Tuning a nanobody against a Myxococcota globin

The target is a globin from Myxococcota, possibly one domain of a larger protein. The binding site is a mostly helical surface where exposed leucines lie among charged, largely acidic side chains.

Target sequence: MAPEAAEEKTPYELLGGDQGVRQLVADFYALMDTLPEAAPIRAMHKGDLSEMSDKLGTFLIGWMGGPQRYQERFGRVIIPLAHRPFSIGASERDQWLLCMDHALEKTSLDAPMKARLMDSFGRMAEMCRNKD

Starting nanobody: QVQLVESGGGLVQAGGSLRLSCAASGYTSSLKVMGWYRQAPGKERELVAGIFLRYGSTYYADSVKGRFTISRDNAKNTVYLQMNSLKPEDTAVYYCAAREISKTPKRYWGQGTQVTVSS

Structure prediction before any mutation:
């Protein structure tokens, strides 16, 4: 039988659990507030970003290999449906990914893990796109 | 380190066209966005257009939508700004800018190229 010592830690574990994922999300939204290139997607987030930060952090905890906290709080997780009120084109997808790319650079994750996460985020962000 | 070199500025009559080029050299593999800002005398530097280098999407300031087009030569690390239907209000120094991924957001700037639109 294969030894258990070959198990890999999840991104959730590597970030330091709930707090690490929520810090990643906090950094992500801080970048969205400050990068001129992200101004269009920032403008789509009316009001206080704290609610959006809480929701995204709760979702990413499960998505990155932690507990399924989003489902526990909000029911079934269907990310494209959660973004249906917003008009998300290719530019907004790329703005989102730019902010996440920068936020990941602030973490202690190694380069291969950051690249795998950006690939996964790219697929997720494309699923949320609803216009050209 | 990255170096950005603009070209293509000049004097043109209102309604005319110009094409700006920005060539990036140096350690360009870390760049994620390239684009154009402009600054008129006495005004703040403003974002005009940009292109995301990984996936190719573009964005434009409202004041230039439909008149300006940003594009990229994937083989040459060069971006272009095609400026059509130019207006005197477009008169400015145009700066190429690029953003790289780092722990702190960082932008590189070119030296600028003058665009003057006469009425």
């Amino acid at each position: 039988m294969a030894p258990e010592a070959a198990e890999e830690k999840t991104p959730y574990e590597l970030l330091g659990g709930d707090q690490g994922v929520r810090q990643l999300v906090a950094d992500f939204y801080a970048l969205m507030d400050t990068l001129p290139e992200a101004a269009p997607i920032r403008a789509m987030h009316k009001g206080d970003l704290s609610e959006m930060s809480d929701k995204l952090g709760t979702f990413l905890i499960g998505w990155m290999g932690g507990p399924q906290r989003y489902q526990e709080r909000f029911g079934r997780v269907i990310i494209p449906l959660a973004h249906r009120p917003f008009s998300i084109g290719a530019s907004e997808r790329d703005q989102w990914l730019l902010c996440m790319d920068h936020a990941l650079e602030k973490t202690s994750l190694d380069a291969p893990m950051k690249a795998r996460l950006m690939d996964s985020f790219g697929r997720m962000a494309e699923m949320c796109r609803n216009k050209d | 380190q990255v170096q950005l070199v603009e070209s293509g500025g000049g004097l043109v009559q209102a309604g005319g066209s110009l094409r700006l080029s920005c060539a990036a050299s140096g350690y360009t593999s870390s760049l994620k966005v390239m684009g154009w800002y402009r600054q008129a005398p006495g005004k703040e530097r403003e974002l005009v257009a940009g292109i995301f280098l990984r996936y190719g999407s573009t964005y434009y300031a409202d004041s230039v939508k439909g008149r300006f087009t940003i594009s990229r030569d994937n083989a040459k690390n060069t971006v272009y700004l095609q400026m059509n239907s130019l207006k005197p209000e477009d008169t400015a120094v145009y700066y190429c800018a690029a953003r790289e991924i780092s722990k702190t957001p960082k932008r590189y700037w070119g030296q600028g190229t003058q665009v003057t639109v006469s009425s």

Every structure and binding outcome here comes from computer modelling of the two proteins together, not from measurement. Residues are numbered sequentially along each chain, without an antibody numbering scheme. All swaps are in the binder, and each mutant is made from and compared with the working design, the best so far.

1. Q: Binder R107, in CDR3, only grazes target P36 and E37. What does R107->Y do? A: Predicted affinity rises, and this mutant becomes the working design. The tyrosine packs against target E37 and hydrogen-bonds to it, while binder F52 also reaches that glutamate and binder Y55 reaches target R93. A few other contacts lapse, but the closer fit around E37 may account for the gain.

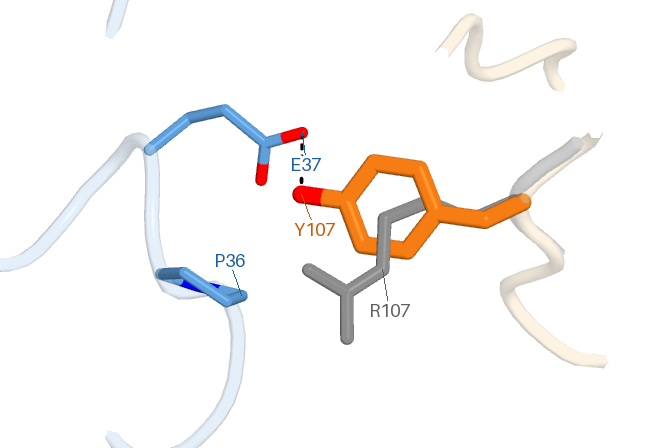
R107->Y beside target P36 and E37, with the old side chain gray, the new one orange and target residues blue. Only one of the repeated predictions is pictured each time, with dashes for its possible hydrogen bonds; the text goes by what most predictions agree on, which may be fewer bonds.

2. Q: In CDR2, binder Y55 lies against target R93, D94 and L97. How does Y55->N fare? A: Predicted affinity falls sharply. Asparagine hydrogen-bonds to target D94 but reaches neither R93 nor L97, and binder S57 and T58 lose backbone hydrogen bonds. One new polar contact probably cannot replace a broad ring that also steadies the loop.

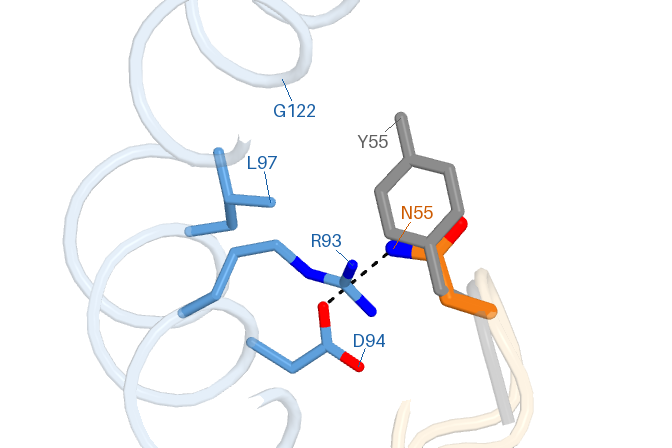
Y55->N with target R93, D94, L97 and G122.

3. Q: Binder R54 forms a salt bridge with target D119, and binder P105 rests on target L31, L35 and H102. What follows from R54->D with P105->R? A: A large fall in predicted affinity, with no reliable bound arrangement. The aspartate would face a like charge and the arginine would meet leucines, so either swap could be responsible.

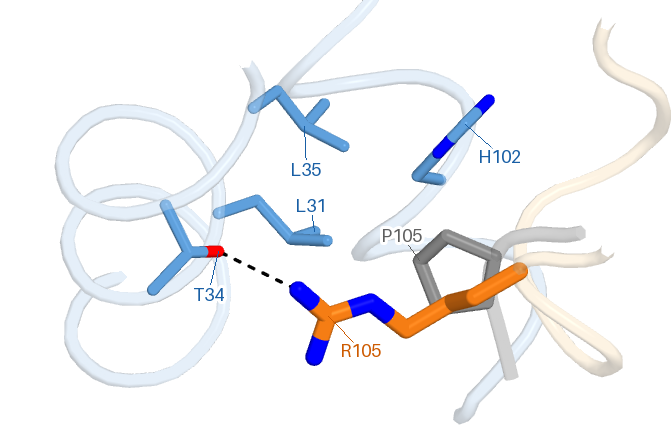
P105->R with target L31, T34, L35 and H102.

4. Q: Binder S57 hydrogen-bonds to target D94 and the backbone of A90, and touches S91. Binder R99 pairs with target E37 and leans on H102. What about S57->M plus R99->H? A: Predicted affinity falls steeply, and the model cannot place the binder with confidence. Methionine lacks serine's hydroxyl, while histidine is shorter than arginine and mostly uncharged. Both are plausible causes, and this mutant cannot separate them.

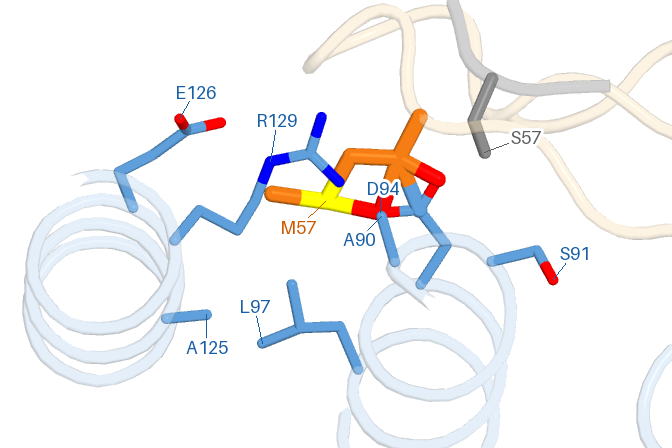
S57->M with nearby target residues, including A90, S91 and D94.

5. Q: Binder F52, in CDR2, nestles against target E37, D94, Q95 and L98. What happens with F52->N? A: This swap alone makes predicted affinity fall far, leaving no trustworthy complex. The ring likely fills the middle of the interface and covers target L98, which a small amide would do poorly.

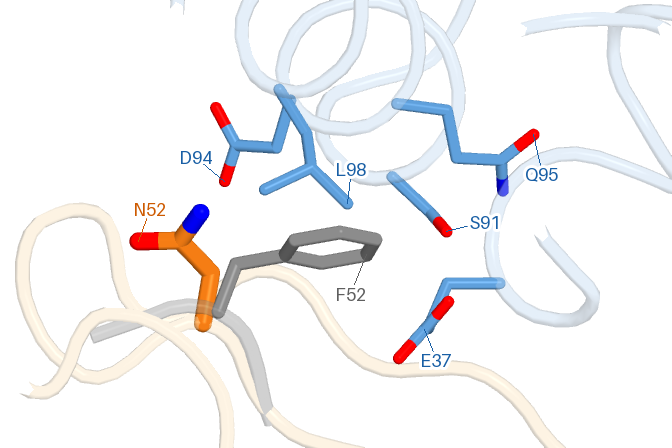
F52->N, overlaid on the working design's pose, with target E37, D94, Q95 and L98.

6. Q: Binder G56 just brushes target D94, and binder E100 does the same to target H102. Do G56->H and E100->Q change anything? A: Predicted affinity falls. Both new side chains remain marginal, but binder T58 loses its backbone hydrogen bond to target S91. Replacing a flexible glycine may strain CDR2, though the lost glutamate could matter too.

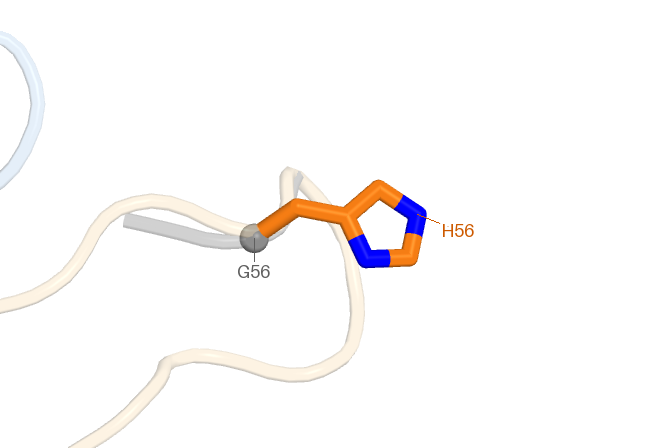
G56->H, with no target residue near enough to be drawn.

7. Q: Binder F52 sits among target E37, D94, Q95 and L98, and binder R99 contacts target E37 and H102. How does F52->Q do alongside R99->F? A: Predicted affinity falls a long way, and no dependable binding mode emerges. An amide again replaces the ring at binder position 52, making it a likely culprit, but the swaps are not separated here.

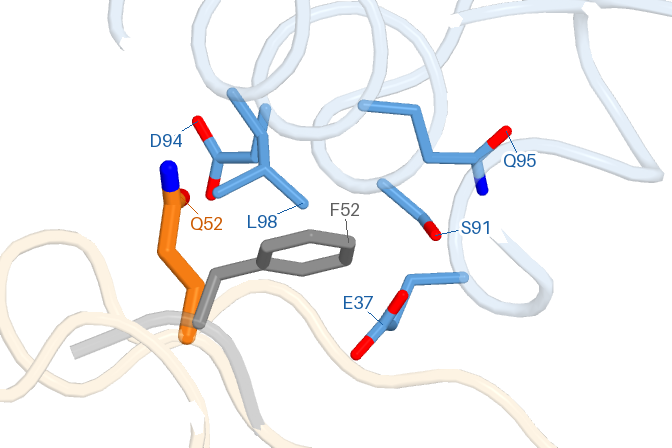
F52->Q, overlaid on the working design's pose, with target E37, D94, Q95 and L98.

8. Q: In CDR3, binder I101 packs against target D101, H102 and E105. What comes of I101->V? A: Predicted affinity rises, so the valine joins Y107 in the working design. It touches the same target residues, while binder P105 slips off target L31. The contacts do not explain the gain; perhaps the shorter side chain fits more comfortably.

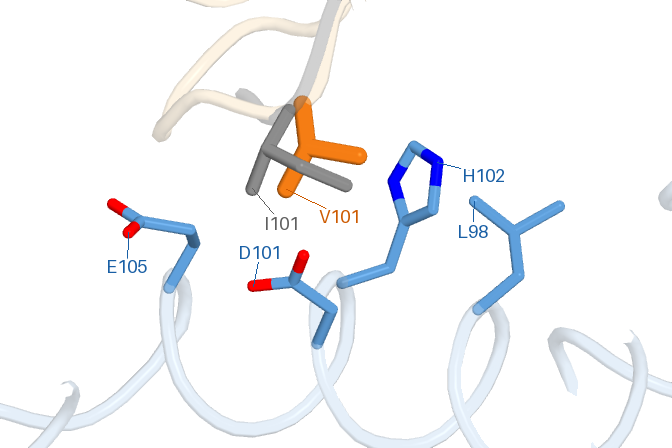
I101->V with target L98, D101, H102 and E105.

9. Q: Binder R99 lies along target E37 and forms a salt bridge with it. What is the effect of R99->G? A: Predicted affinity falls. Glycine makes no lasting target contact, and binder V33 leaves target L98, although binder P105 regains target L31. Removing the whole side chain probably leaves a gap and loosens CDR3.

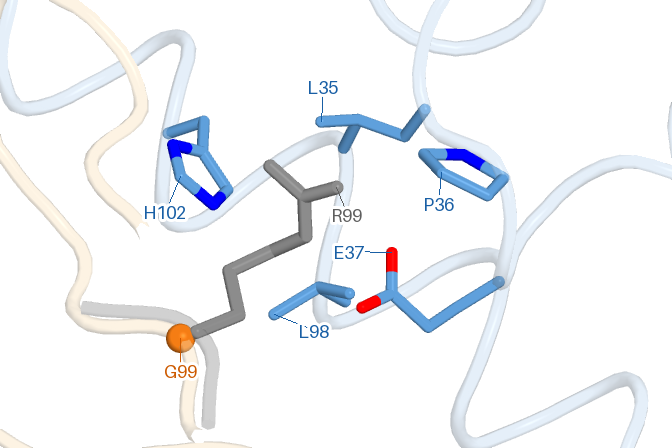
R99->G with target L35, P36, E37, L98 and H102.

10. Q: Binder K32, in CDR1, forms a salt bridge with target D101, while binder Y59 hardly meets target S91. What do K32->W and Y59->L bring? A: The fall in predicted affinity is large. Tryptophan covers target L97 and L98 and hydrogen-bonds to D101, while the new leucine makes only glancing contacts. Binder Y37 gains contacts, but binder V33, F52 and R54 each lose one. Lost charge pairing or added bulk may unsettle the interface, though neither swap is tested alone.

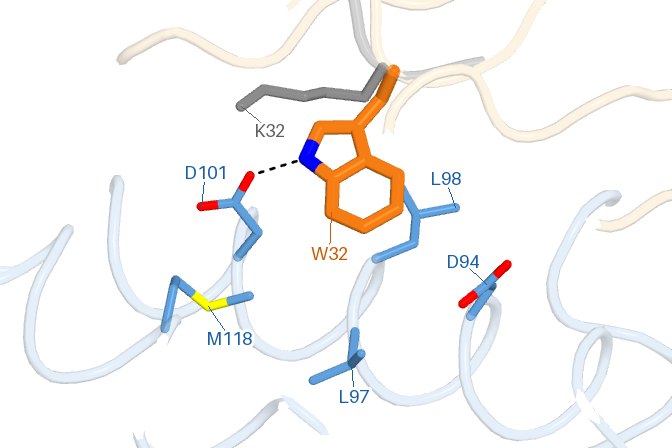
K32->W with target D94, L97, L98, D101 and M118.

11. Q: Binder V33 touches target E37 and L98. Where does V33->T lead? A: Predicted affinity is about the same, and the working design keeps valine. Threonine stays on target L98 and hydrogen-bonds to E37. The two side chains have similar shapes, and the new bond may only repay the cost of taking a hydroxyl out of water.

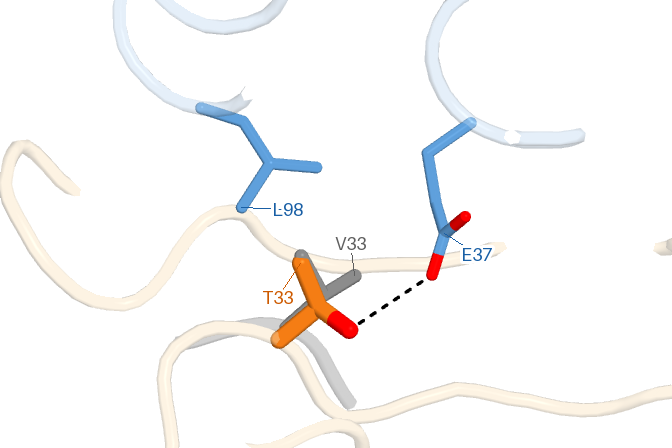
V33->T with target E37 and L98.

12. Q: Binder R99 pairs with target E37, whereas binder T104 has no regular target contact. What results from R99->F with T104->D? A: Predicted affinity barely moves, and neither swap is kept. Phenylalanine settles on target L31, L35 and L98, and the aspartate stays clear of the target. Binder Y37 and L47 now engage target E37, so these new contacts may offset the missing salt bridge.

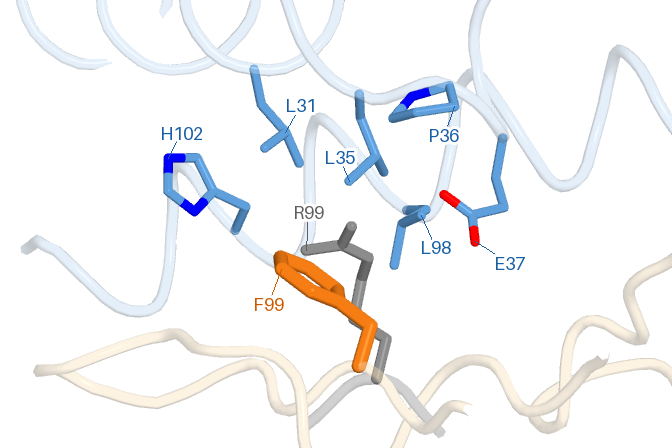
R99->F with target L31, L35, E37 and L98.

13. Q: Binder Y55 spans target R93, D94 and L97, and binder P105 now only skims target H102. How do Y55->Q and P105->I fare? A: Predicted affinity falls heavily. Isoleucine reaches target L31 and L35, but glutamine retains only D94, and binder R54 loses target M118 and D119. The resemblance to Y55->N points to the missing ring, without clearing the proline swap.

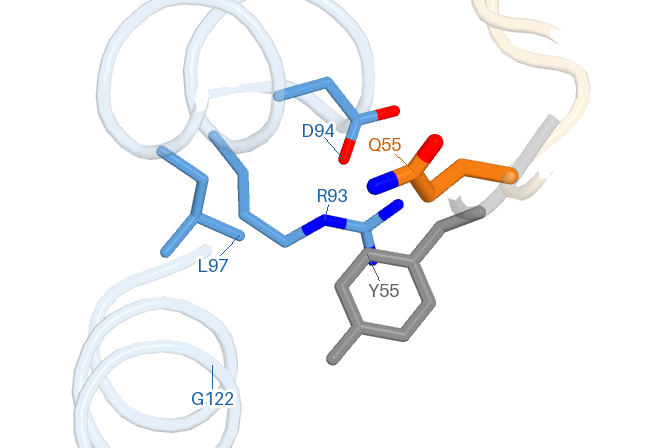
Y55->Q with target R93, D94, L97 and G122.

14. Q: With binder R99 still bridging to target E37, what does R99->F do alone? A: Predicted affinity holds roughly level, so arginine stays. The ring again lies on target L31, L35 and L98, with binder Y37 and L47 taking up target E37. Since glycine does worse, this position seems to need a substantial side chain more than a charge. The result also suggests that F52->Q drives the loss in mutant 7.

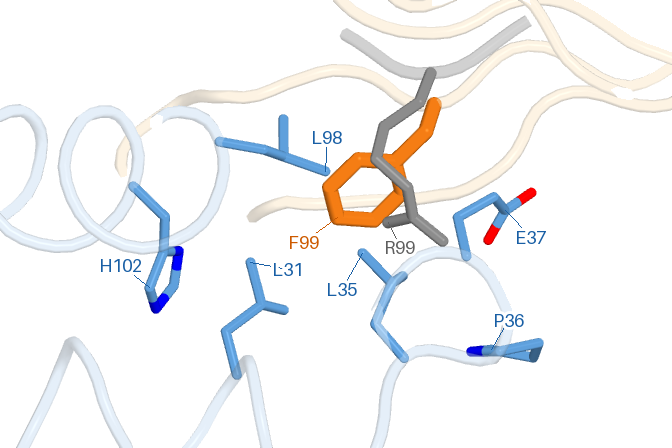
R99->F alone, with target L31, L35, E37 and L98.

15. Q: Binder Y59, in CDR2, scarcely reaches target S91, and binder Y107 hydrogen-bonds to target E37. What happens with Y59->V and Y107->K? A: Predicted affinity rises, and both swaps enter the working design. Valine packs against target P40, and binder L47 meets target E37. Lysine merely grazes target P36, so the tyrosine's hydrogen bond is dispensable here. Closer nonpolar packing or a positive charge near an acidic surface could help, but neither swap can take the credit alone.

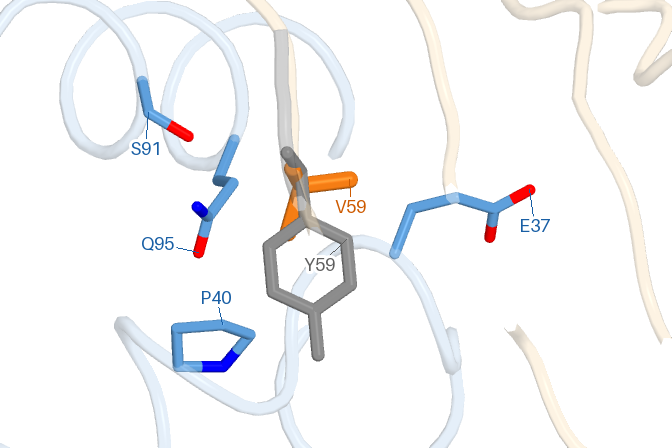
Y59->V with target E37, P40, S91 and Q95.

16. Q: Binder V33 sits between target E37 and L98. What does V33->K do? A: Predicted affinity falls drastically, and the binder's placement becomes uncertain. Lysine might seem a natural partner for the glutamate, but a spot that accepts valine or threonine is probably too tight for a long, charged side chain.

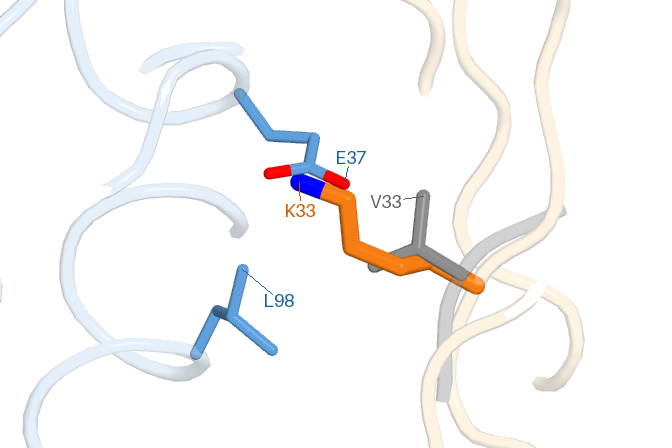
V33->K, overlaid on the working design's pose, with target E37 and L98.

The best design overall is mutant 15, which differs from the start by Y59->V, I101->V and R107->K. Its modelled interface is confident, and its predicted affinity is far higher than the starting nanobody's.

Final sequence: QVQLVESGGGLVQAGGSLRLSCAASGYTSSLKVMGWYRQAPGKERELVAGIFLRYGSTVYADSVKGRFTISRDNAKNTVYLQMNSLKPEDTAVYYCAAREVSKTPKKYWGQGTQVTVSS

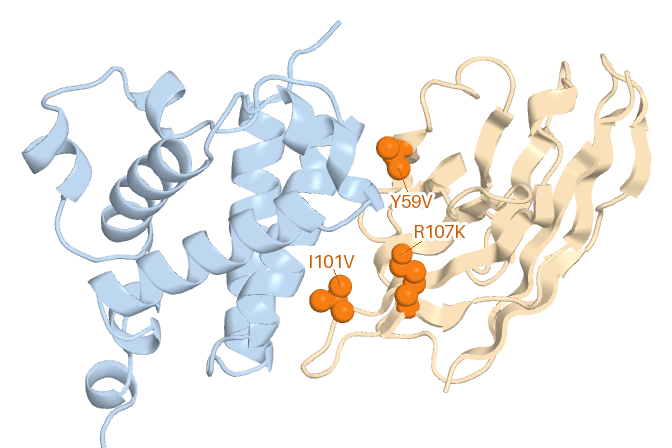
The final complex, target pale blue and binder pale orange, with side chains that differ from the start as orange spheres.

For this target, the predictions favor aromatic rings at binder positions 52 and 55, covering the helix that carries target D94, L97 and L98. They favor a small branched residue at binder 33, valine over isoleucine at 101, and a large side chain at 99, either arginine for target E37 or phenylalanine for the nearby leucines. Binder V59, against target P40, and K107 are favored as a pair. Binder K32, which pairs with target D101, and S57, which hydrogen-bonds to target A90 and D94, look worth keeping, as do R54, G56 and P105, though each is changed only alongside another swap. The predictions argue against amides at binder 52 or 55, lysine at 33 and glycine at 99: even on this acidic surface, a new charge or hydrogen bond seems to help little if it costs close packing.